# A nanobody against the DNA/RNA-binding protein Alba

Alba is a small archaeal protein that binds DNA and RNA, and the target here came from the TACK group. The site was a mostly helical surface with an adjoining loop, and the binder was a nanobody (VHH).

Target sequence: MSEEKQKKPAKEEKTSKPTQTNENIVLIGKKPIMNYVVACLTFFNSGAQKVVIKARGRAISRAVDTVELLRRAFVKDLQLKGISIGTEEVTRGEGQKTNVSTIEITVAK

Starting nanobody: QLQLVESGGGLVQAGGSMRLSCAASRNIDDSLAGWHRQAPGKQRELVAKIIRQFPKYADSVKGRFTISRDNTKNTVYLQMNSLKVEDTAVYYCAAFDADTMTEYWGQGTQVTVSS

Co-folded model of the target and the binder:
Amino acid sequence: MSEEKQKKPAKEEKTSKPTQTNENIVLIGKKPIMNYVVACLTFFNSGAQKVVIKARGRAISRAVDTVELLRRAFVKDLQLKGISIGTEEVTRGEGQKTNVSTIEITVAK
Amino acid sequence: QLQLVESGGGLVQAGGSMRLSCAASRNIDDSLAGWHRQAPGKQRELVAKIIRQFPKYADSVKGRFTISRDNTKNTVYLQMNSLKVEDTAVYYCAAFDADTMTEYWGQGTQVTVSS
């Protein structure tokens, strides 16, 4: 007996104005760590209340470095709202699937 | 390796202005750059820091000092206005590379504010 919910709110694509969304996401990649620190500062400077830092695999340590540098250098009272870890299945070239570890770090001013 | 060389220090009367420069031996656009100072008998303290367009200042200098950078010259500046005798110190340039966790320091430049 399964429940089919609703749940989910309808996505409003017409709200893609240039301002940020409530989820303000920074995806950690291979750029210098300061790029991601600056991305967080840009969201906060534009009025965002919280930012979600996401990373996969080898980028996970860089996500932690980004958050800690942001706190230490710019936002001393940064609130750590939560950390979620998990696994994602990703598709590589030619359709191969692999599992990678993930992290989401939620911070607020 | 990164070398940082400060210049622009010297003697200035209280109420005056002075600009310090910090020349880096290579590009530091991706580094957290900053100025610290140490007065005689005191601990070194942060004055200002900057990444890209985001500065931050110590409360004691906010509104009087401005940090900036010119990435085409690999140079960081500290514009100091409305100088006070208590601003007398050796001023040091620093840069922090977050990807290597390495902090670099200059040799310092003396700023003396006379009443």

Residues are numbered sequentially along each chain, not by an antibody scheme. All structures and binding effects were computed, not measured, and may be mistaken.

In the starting model, the nanobody's CDR1 lay against target Pro32, Met34 and Phe74. CDR2 covered the target helix from Met34 to Asn45, along with Ala73 and Phe74, while CDR3 met target Pro32, Ile33, Arg62 and Leu69. Each round mutated the baseline, meaning the best design so far, and was compared with it.

## CDR2 on the helices, and the flanking loops

Round 1 tried L32W+F54N, which was predicted to diminish binding sharply. Binder Leu32 had rested on target Met34 and Phe74, and binder Phe54 on target Val38, Leu41, Thr42 and Asn45. The variant could not be placed reliably. Crowding by tryptophan or loss of the phenyl ring could each have been responsible.

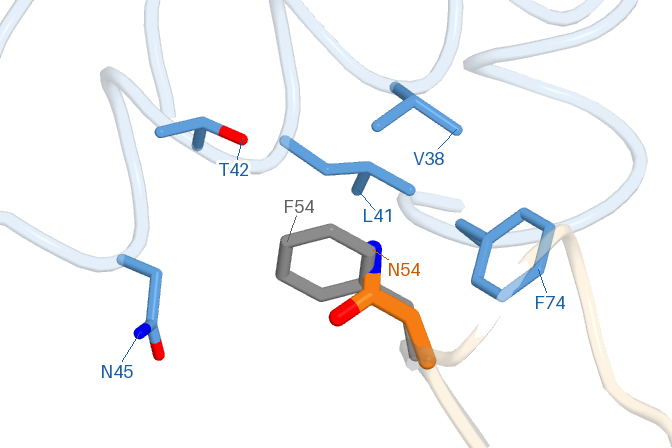
F54N, with the variant laid onto the earlier pose, showing the old side chain in gray, the new one in orange and target Val38, Leu41, Thr42, Asn45 and Phe74 in blue. Here and below, any dashes link polar atoms that lie close in one sampled model; the description keeps to bonds found in a majority of the models.

In round 2, R52G was expected to reduce affinity and was dropped. Arg52 in CDR2 had hydrogen-bonded to target Asn35 and leaned on Val38. Glycine lost the bond and only grazed Val38, which probably accounted for the cost.

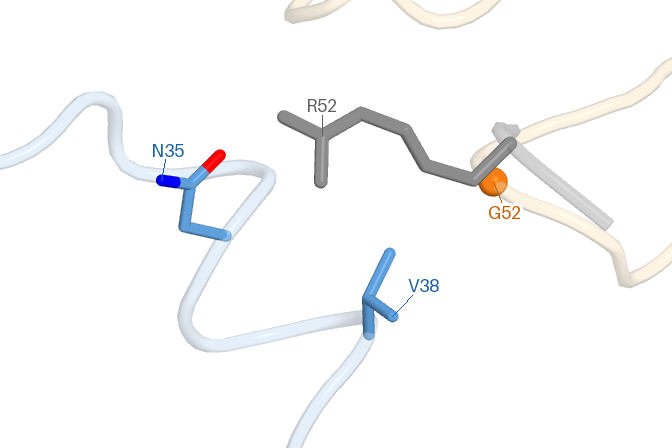
R52G beside target Asn35 and Val38.

K49R, in round 3, was predicted to boost binding and entered the baseline. At this CDR2 position, both lysine and arginine lay against target Ala73 and hydrogen-bonded to its backbone. Arginine's broad guanidinium group may have offered better bonding geometry, but the unchanged contacts did not explain the gain.

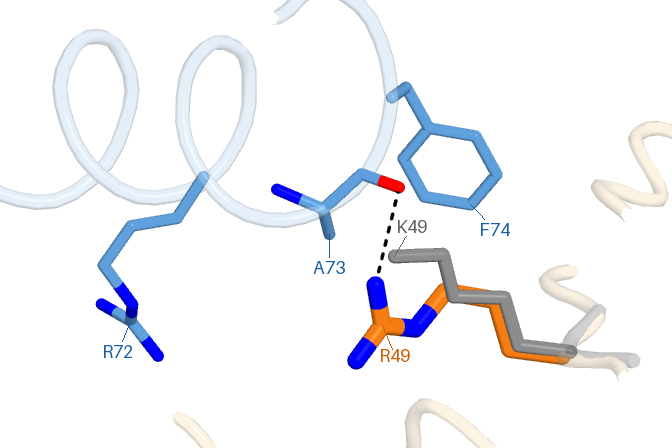
K49R with target Arg72, Ala73 and Phe74.

Round 4 combined R52G+F96Y, a pair expected to reduce affinity, so neither was kept. Glycine again gave up the bond to target Asn35, while Tyr96 in CDR3 sat on target Leu69 as phenylalanine had. Given round 2, the glycine could have been enough to explain the result.

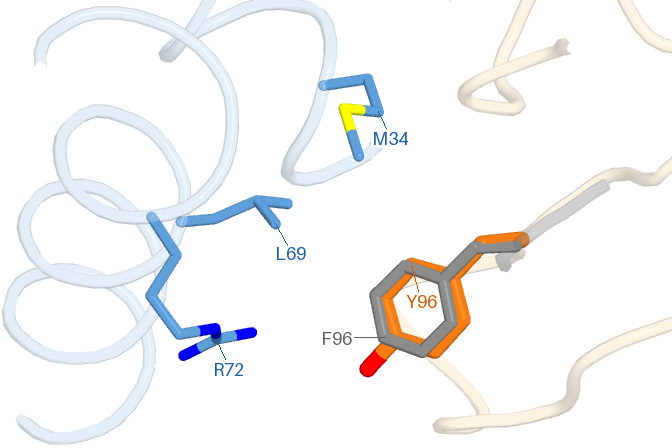
F96Y near target Met34, Leu69 and Arg72.

For Q53K+D99W in round 5, the prediction was greatly diminished binding, with no dependable pose. Gln53 in CDR2 had only brushed target Thr42. Asp99 in CDR3, however, had fitted against target Pro32 and Ile33, hydrogen-bonded to the Ile33 backbone and formed a salt bridge with Arg62. Bulky, neutral tryptophan could not supply that charge pairing, making it the likelier cause.

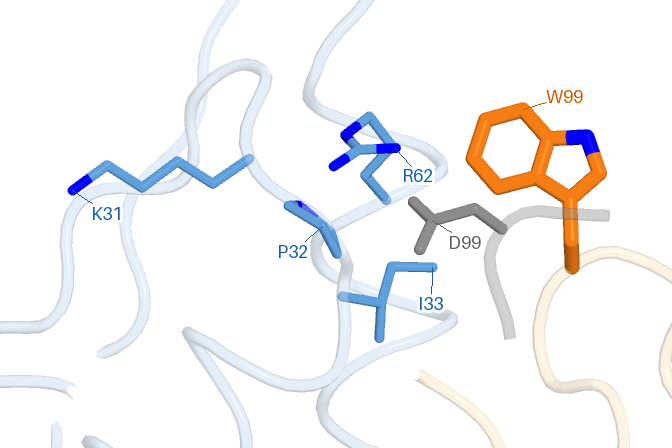
D99W with target Lys31, Pro32, Ile33 and Arg62.

Round 6 made the single mutation I51T, which was expected to reduce affinity severely. Ile51 in CDR2 had nestled among target Met34, Val38 and Phe74, and with threonine no convincing complex emerged. A hydroxyl was probably unwelcome on this hydrophobic patch, where it would shed water without gaining a good bonding partner.

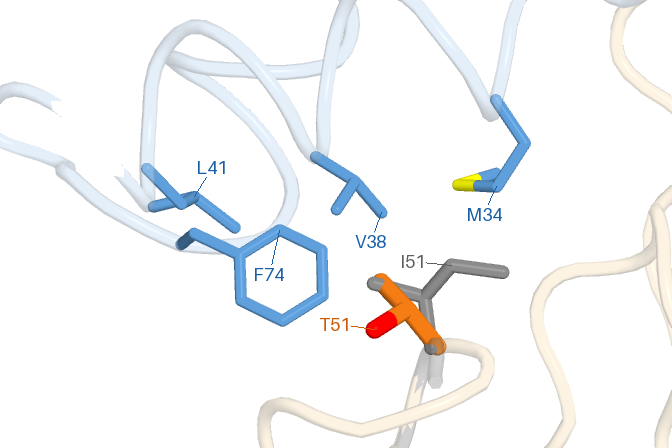
I51T among target Met34, Val38, Leu41 and Phe74.

## CDR1 and the patch around target Phe74

Round 7's D29I left predicted binding about the same, and the baseline stood. Neither aspartate nor isoleucine at this CDR1 position made lasting contact with the target, which may be why so different a side chain mattered so little.

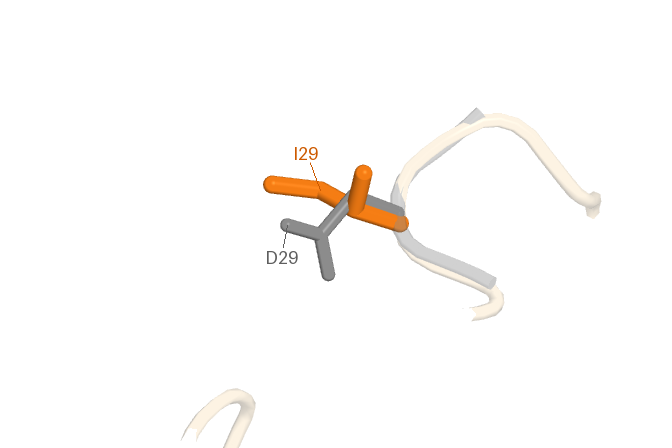
D29I, with no target residue close enough to be drawn.

In round 8, D30L+K56V was predicted to diminish binding heavily. Asp30 in CDR1 had lain against target Pro32, while Lys56 in CDR2 had touched target Phe74 and hydrogen-bonded to its backbone. A short, branched valine side chain could not make that bond, but without a trustworthy pose or separate mutations, the cause stayed open.

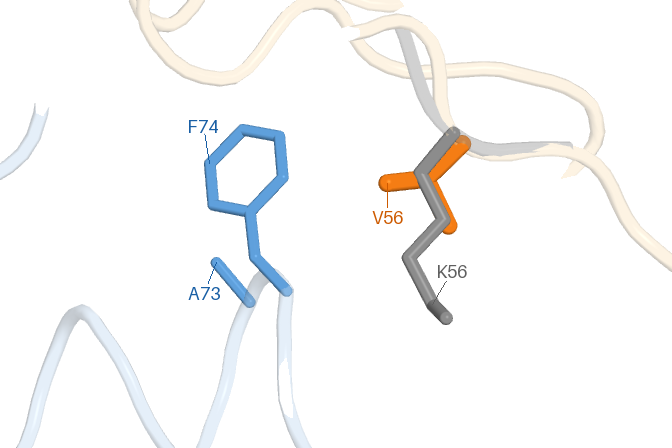
K56V, laid onto the earlier pose, beside target Ala73 and Phe74.

Round 9 introduced I51A+R52G+K56L+F96Y, which was expected to enhance affinity, and all four joined K49R in the baseline. Binder Ala51 kept contact with target Met34 and Phe74 but let go of Val38. Binder Leu56 lost the backbone bond yet still lay on target Phe74. Binder Gly52 only skimmed target Val38, and binder Tyr96 stayed on target Leu69.

R52G+F96Y had been unfavorable in round 4, so adding I51A+K56L turned the result around, although neither could be credited alone. Perhaps smaller side chains let CDR2 settle differently while leucine gave target Phe74 a fully nonpolar neighbor.

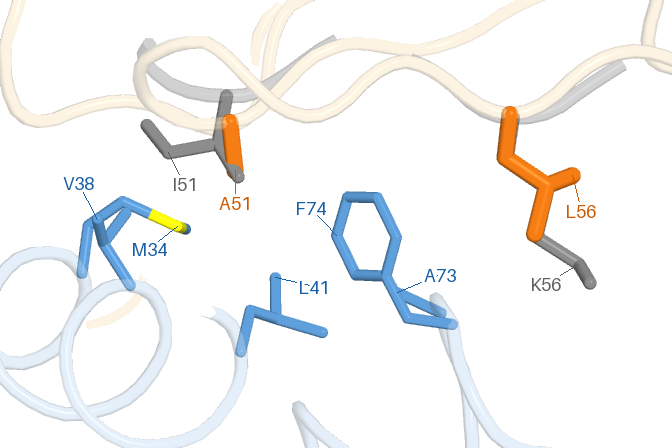
I51A+K56L with target Met34, Val38, Leu41, Ala73 and Phe74.

## The helical face and target Pro32

S31D+R49E+F54L+A98V, in round 10, was expected to reduce affinity steeply and gave no reliable pose. Binder Ser31 had scarcely reached target Met34, and binder Ala98 had sat against target Ile33. Glutamate reversed the charge of binder Arg49 and could not donate its hydrogen bond to the target Ala73 backbone, while leucine offered the helix less surface than binder Phe54. Any of the mutations may have contributed.

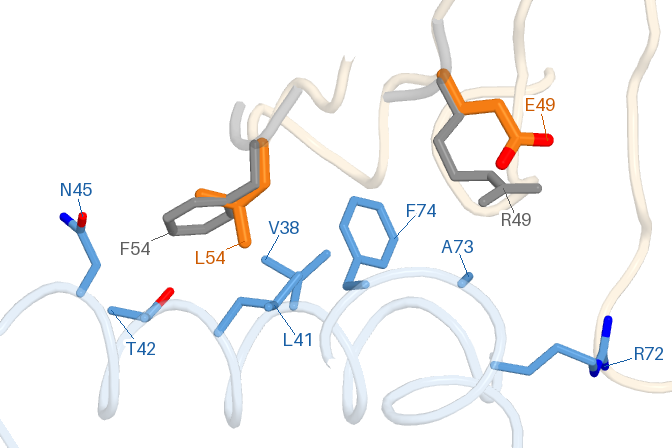
F54L+R49E, laid onto the earlier pose, with target Val38, Leu41, Thr42, Asn45, Ala73 and Phe74.

Round 11 tested F54W alone, which was predicted to diminish binding and was set aside. Tryptophan still met target Leu41, Thr42 and Asn45 and even added a hydrogen bond to Thr42, but it lost Val38. The phenyl ring's fit along the helix seemed to be worth more than the extra bond.

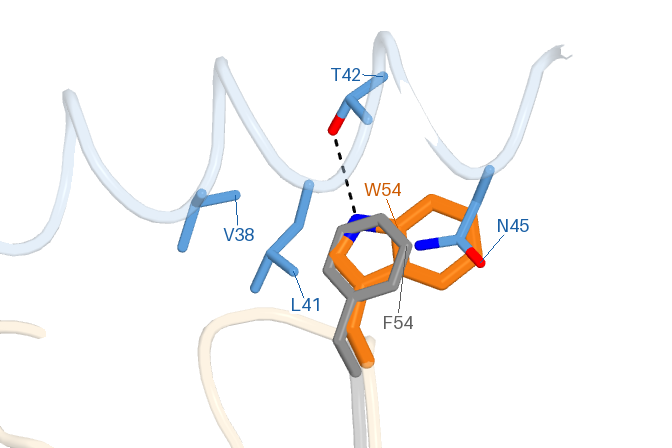
F54W against target Val38, Leu41, Thr42 and Asn45.

With D30V+L32R+F54M+Y96W in round 12, expected affinity was greatly reduced, and the nanobody's placement became uncertain. Arginine brought a charge to where binder Leu32 had met the hydrophobic target residues Met34 and Phe74, and methionine replaced the ring of binder Phe54. Both were plausible causes, though the mutations facing target Pro32 and Leu69 could not be excluded.

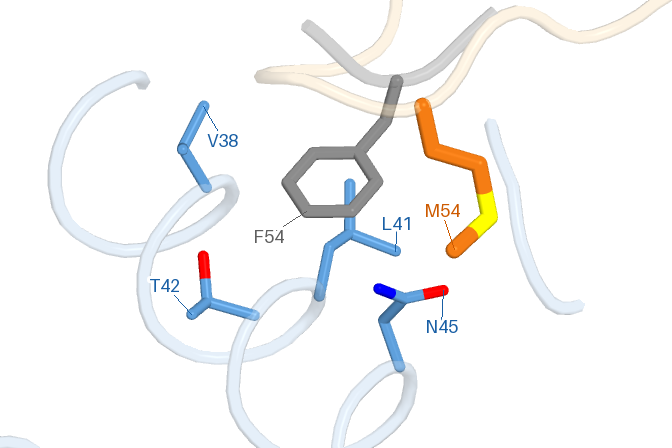
F54M, laid onto the earlier pose, near target Val38, Leu41, Thr42 and Asn45.

D30N made no appreciable difference to predicted binding in round 13 and was not adopted. Asparagine rested on target Pro32 just as aspartate had, suggesting that this CDR1 contact did not depend on a negative charge.

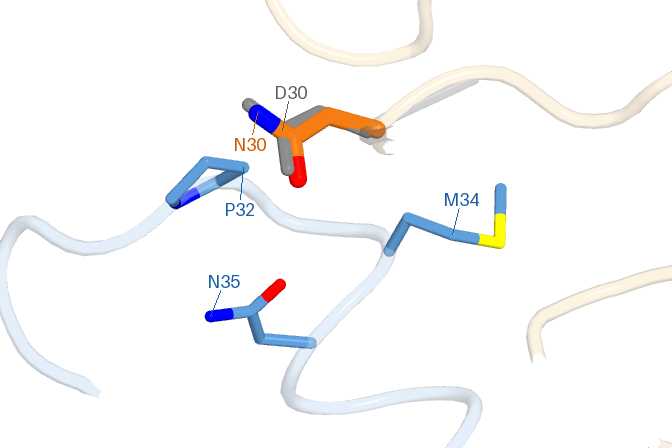
D30N with target Pro32, Met34 and Asn35.

Round 14 brought S31N+R49T+I50T+F54L, predicted to diminish binding by a wide margin. Binder Ser31 and Ile50 had made only glancing contact with target Met34 and Phe74, respectively. No clear pose remained, but threonine at binder position 49 was probably too short to reach the target Ala73 backbone. As in round 10, Arg49 and Phe54 of the binder were replaced together, so their effects could not be separated.

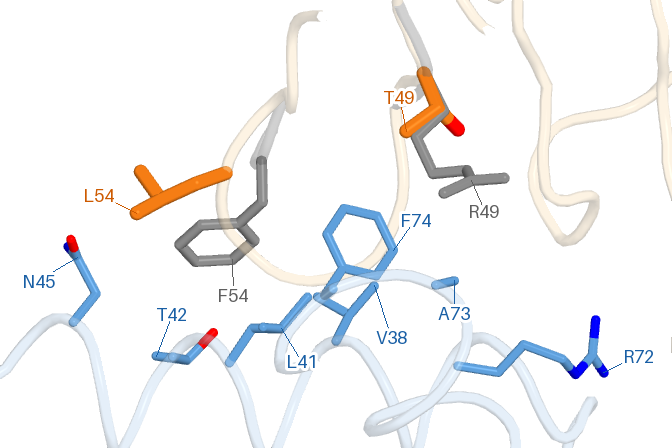
F54L+R49T, laid onto the earlier pose, with target Val38, Leu41, Thr42, Asn45, Ala73 and Phe74.

## CDR3 between target Ile33 and Leu69

In round 15, A98K was expected to reduce affinity drastically. The methyl group of binder Ala98 had been tucked against target Ile33, and the lysine variant could not be positioned with confidence. There was probably no room for a long, charged side chain on that nonpolar surface.

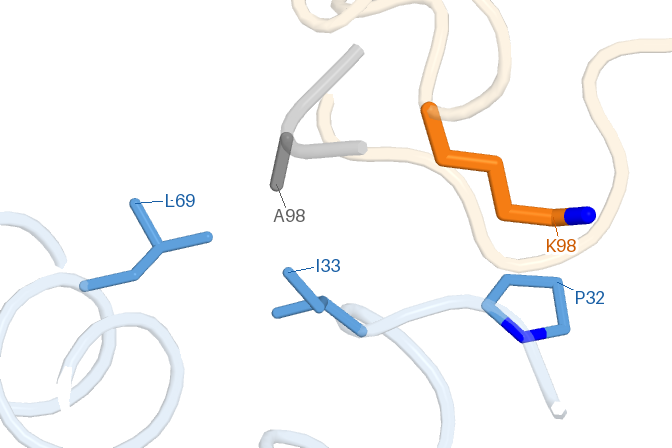
A98K, laid onto the earlier pose, beside target Pro32, Ile33 and Leu69.

Round 16 paired A51S+D99N and was predicted to diminish binding strongly, leaving no credible pose. Both mutations changed chemistry more than size. Serine brought a hydroxyl toward target Met34 and Phe74, echoing I51T, and asparagine removed the charge that had paired with target Arg62. Either or both could have caused the loss.

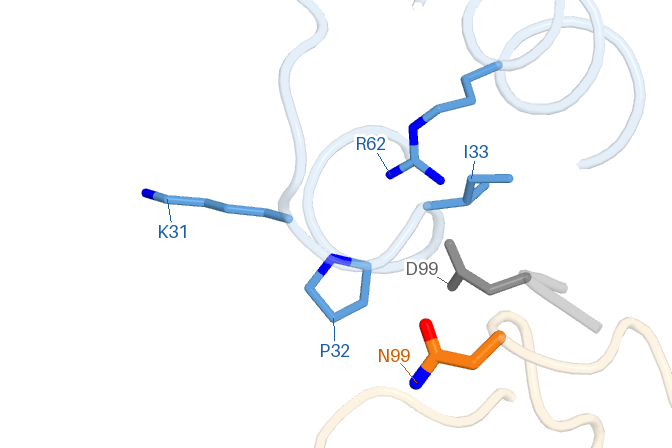
D99N, laid onto the earlier pose, with target Lys31, Pro32, Ile33 and Arg62.

S31L+M101R, in round 17, was predicted to boost binding, and both mutations were carried forward. Binder Leu31 only brushed target Met34, as serine had. Binder Met101 had lacked a steady partner, whereas Arg101 formed a salt bridge with target Asp65. That new charge pair was the likelier source of the gain, although it was not tested alone.

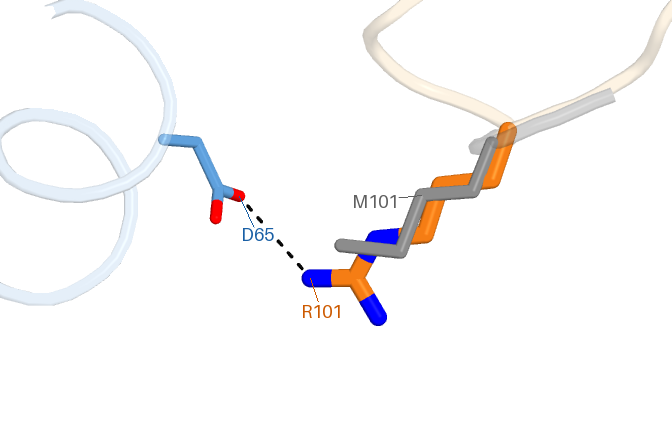
M101R with target Asp65.

Round 18 tried D30Y+Y96N, which was expected to reduce affinity and left the baseline in place. Binder Tyr30 kept the contact with target Pro32, but binder Asn96 no longer held on to target Leu69. Losing an aromatic ring against that leucine was the more probable explanation.

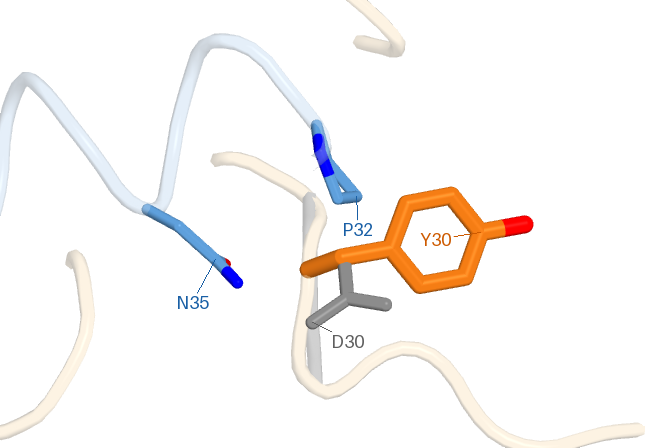
D30Y near target Pro32 and Asn35.

## The whole interface

The best design came from round 17 and carried S31L+K49R+I51A+R52G+K56L+F96Y+M101R. Together these mutations were expected to enhance affinity greatly over the starting nanobody, and the interface was modelled with confidence.

Final nanobody: QLQLVESGGGLVQAGGSMRLSCAASRNIDDLLAGWHRQAPGKQRELVARIAGQFPLYADSVKGRFTISRDNTKNTVYLQMNSLKVEDTAVYYCAAYDADTRTEYWGQGTQVTVSS

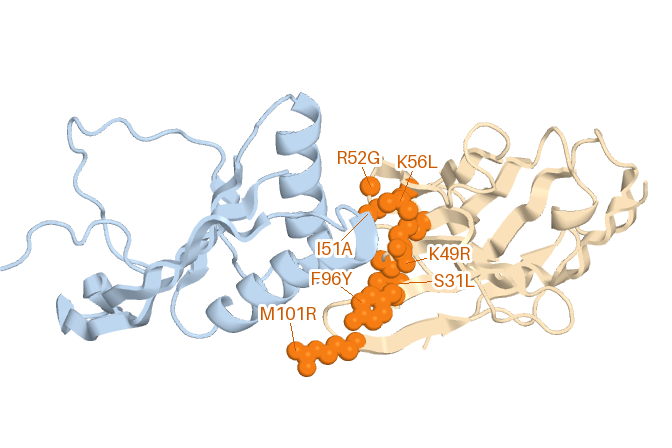
The final complex, with the target in pale blue, the binder in pale orange and side chains that differ from the start as orange spheres.

The predictions favored nonpolar cover for target Met34 and Phe74, supplied by binder Leu32 and Ala51, with binder Leu56 also on Phe74. Phenylalanine was preferred at binder position 54, along the target helix from Val38 to Asn45, where even tryptophan did less well. Small binder Ala98 suited target Ile33, and phenylalanine or tyrosine at binder position 96 suited target Leu69.

Around these contacts, the favored designs matched polar partners: binder Arg49 with the target Ala73 backbone, binder Asp99 with target Arg62 and the Ile33 backbone, and binder Arg101 with target Asp65. Binder positions 29 and 30 each tolerated a neutral replacement.

The predictions argued against a hydroxyl at binder position 51 and a long, charged side chain at 98. Variants that replaced binder Leu32, Arg49 or Asp99 also fared very poorly, though always with other mutations present. Removing binder Arg52 was unfavorable alone, and was accepted only in the combination that also placed alanine at 51 and leucine at 56.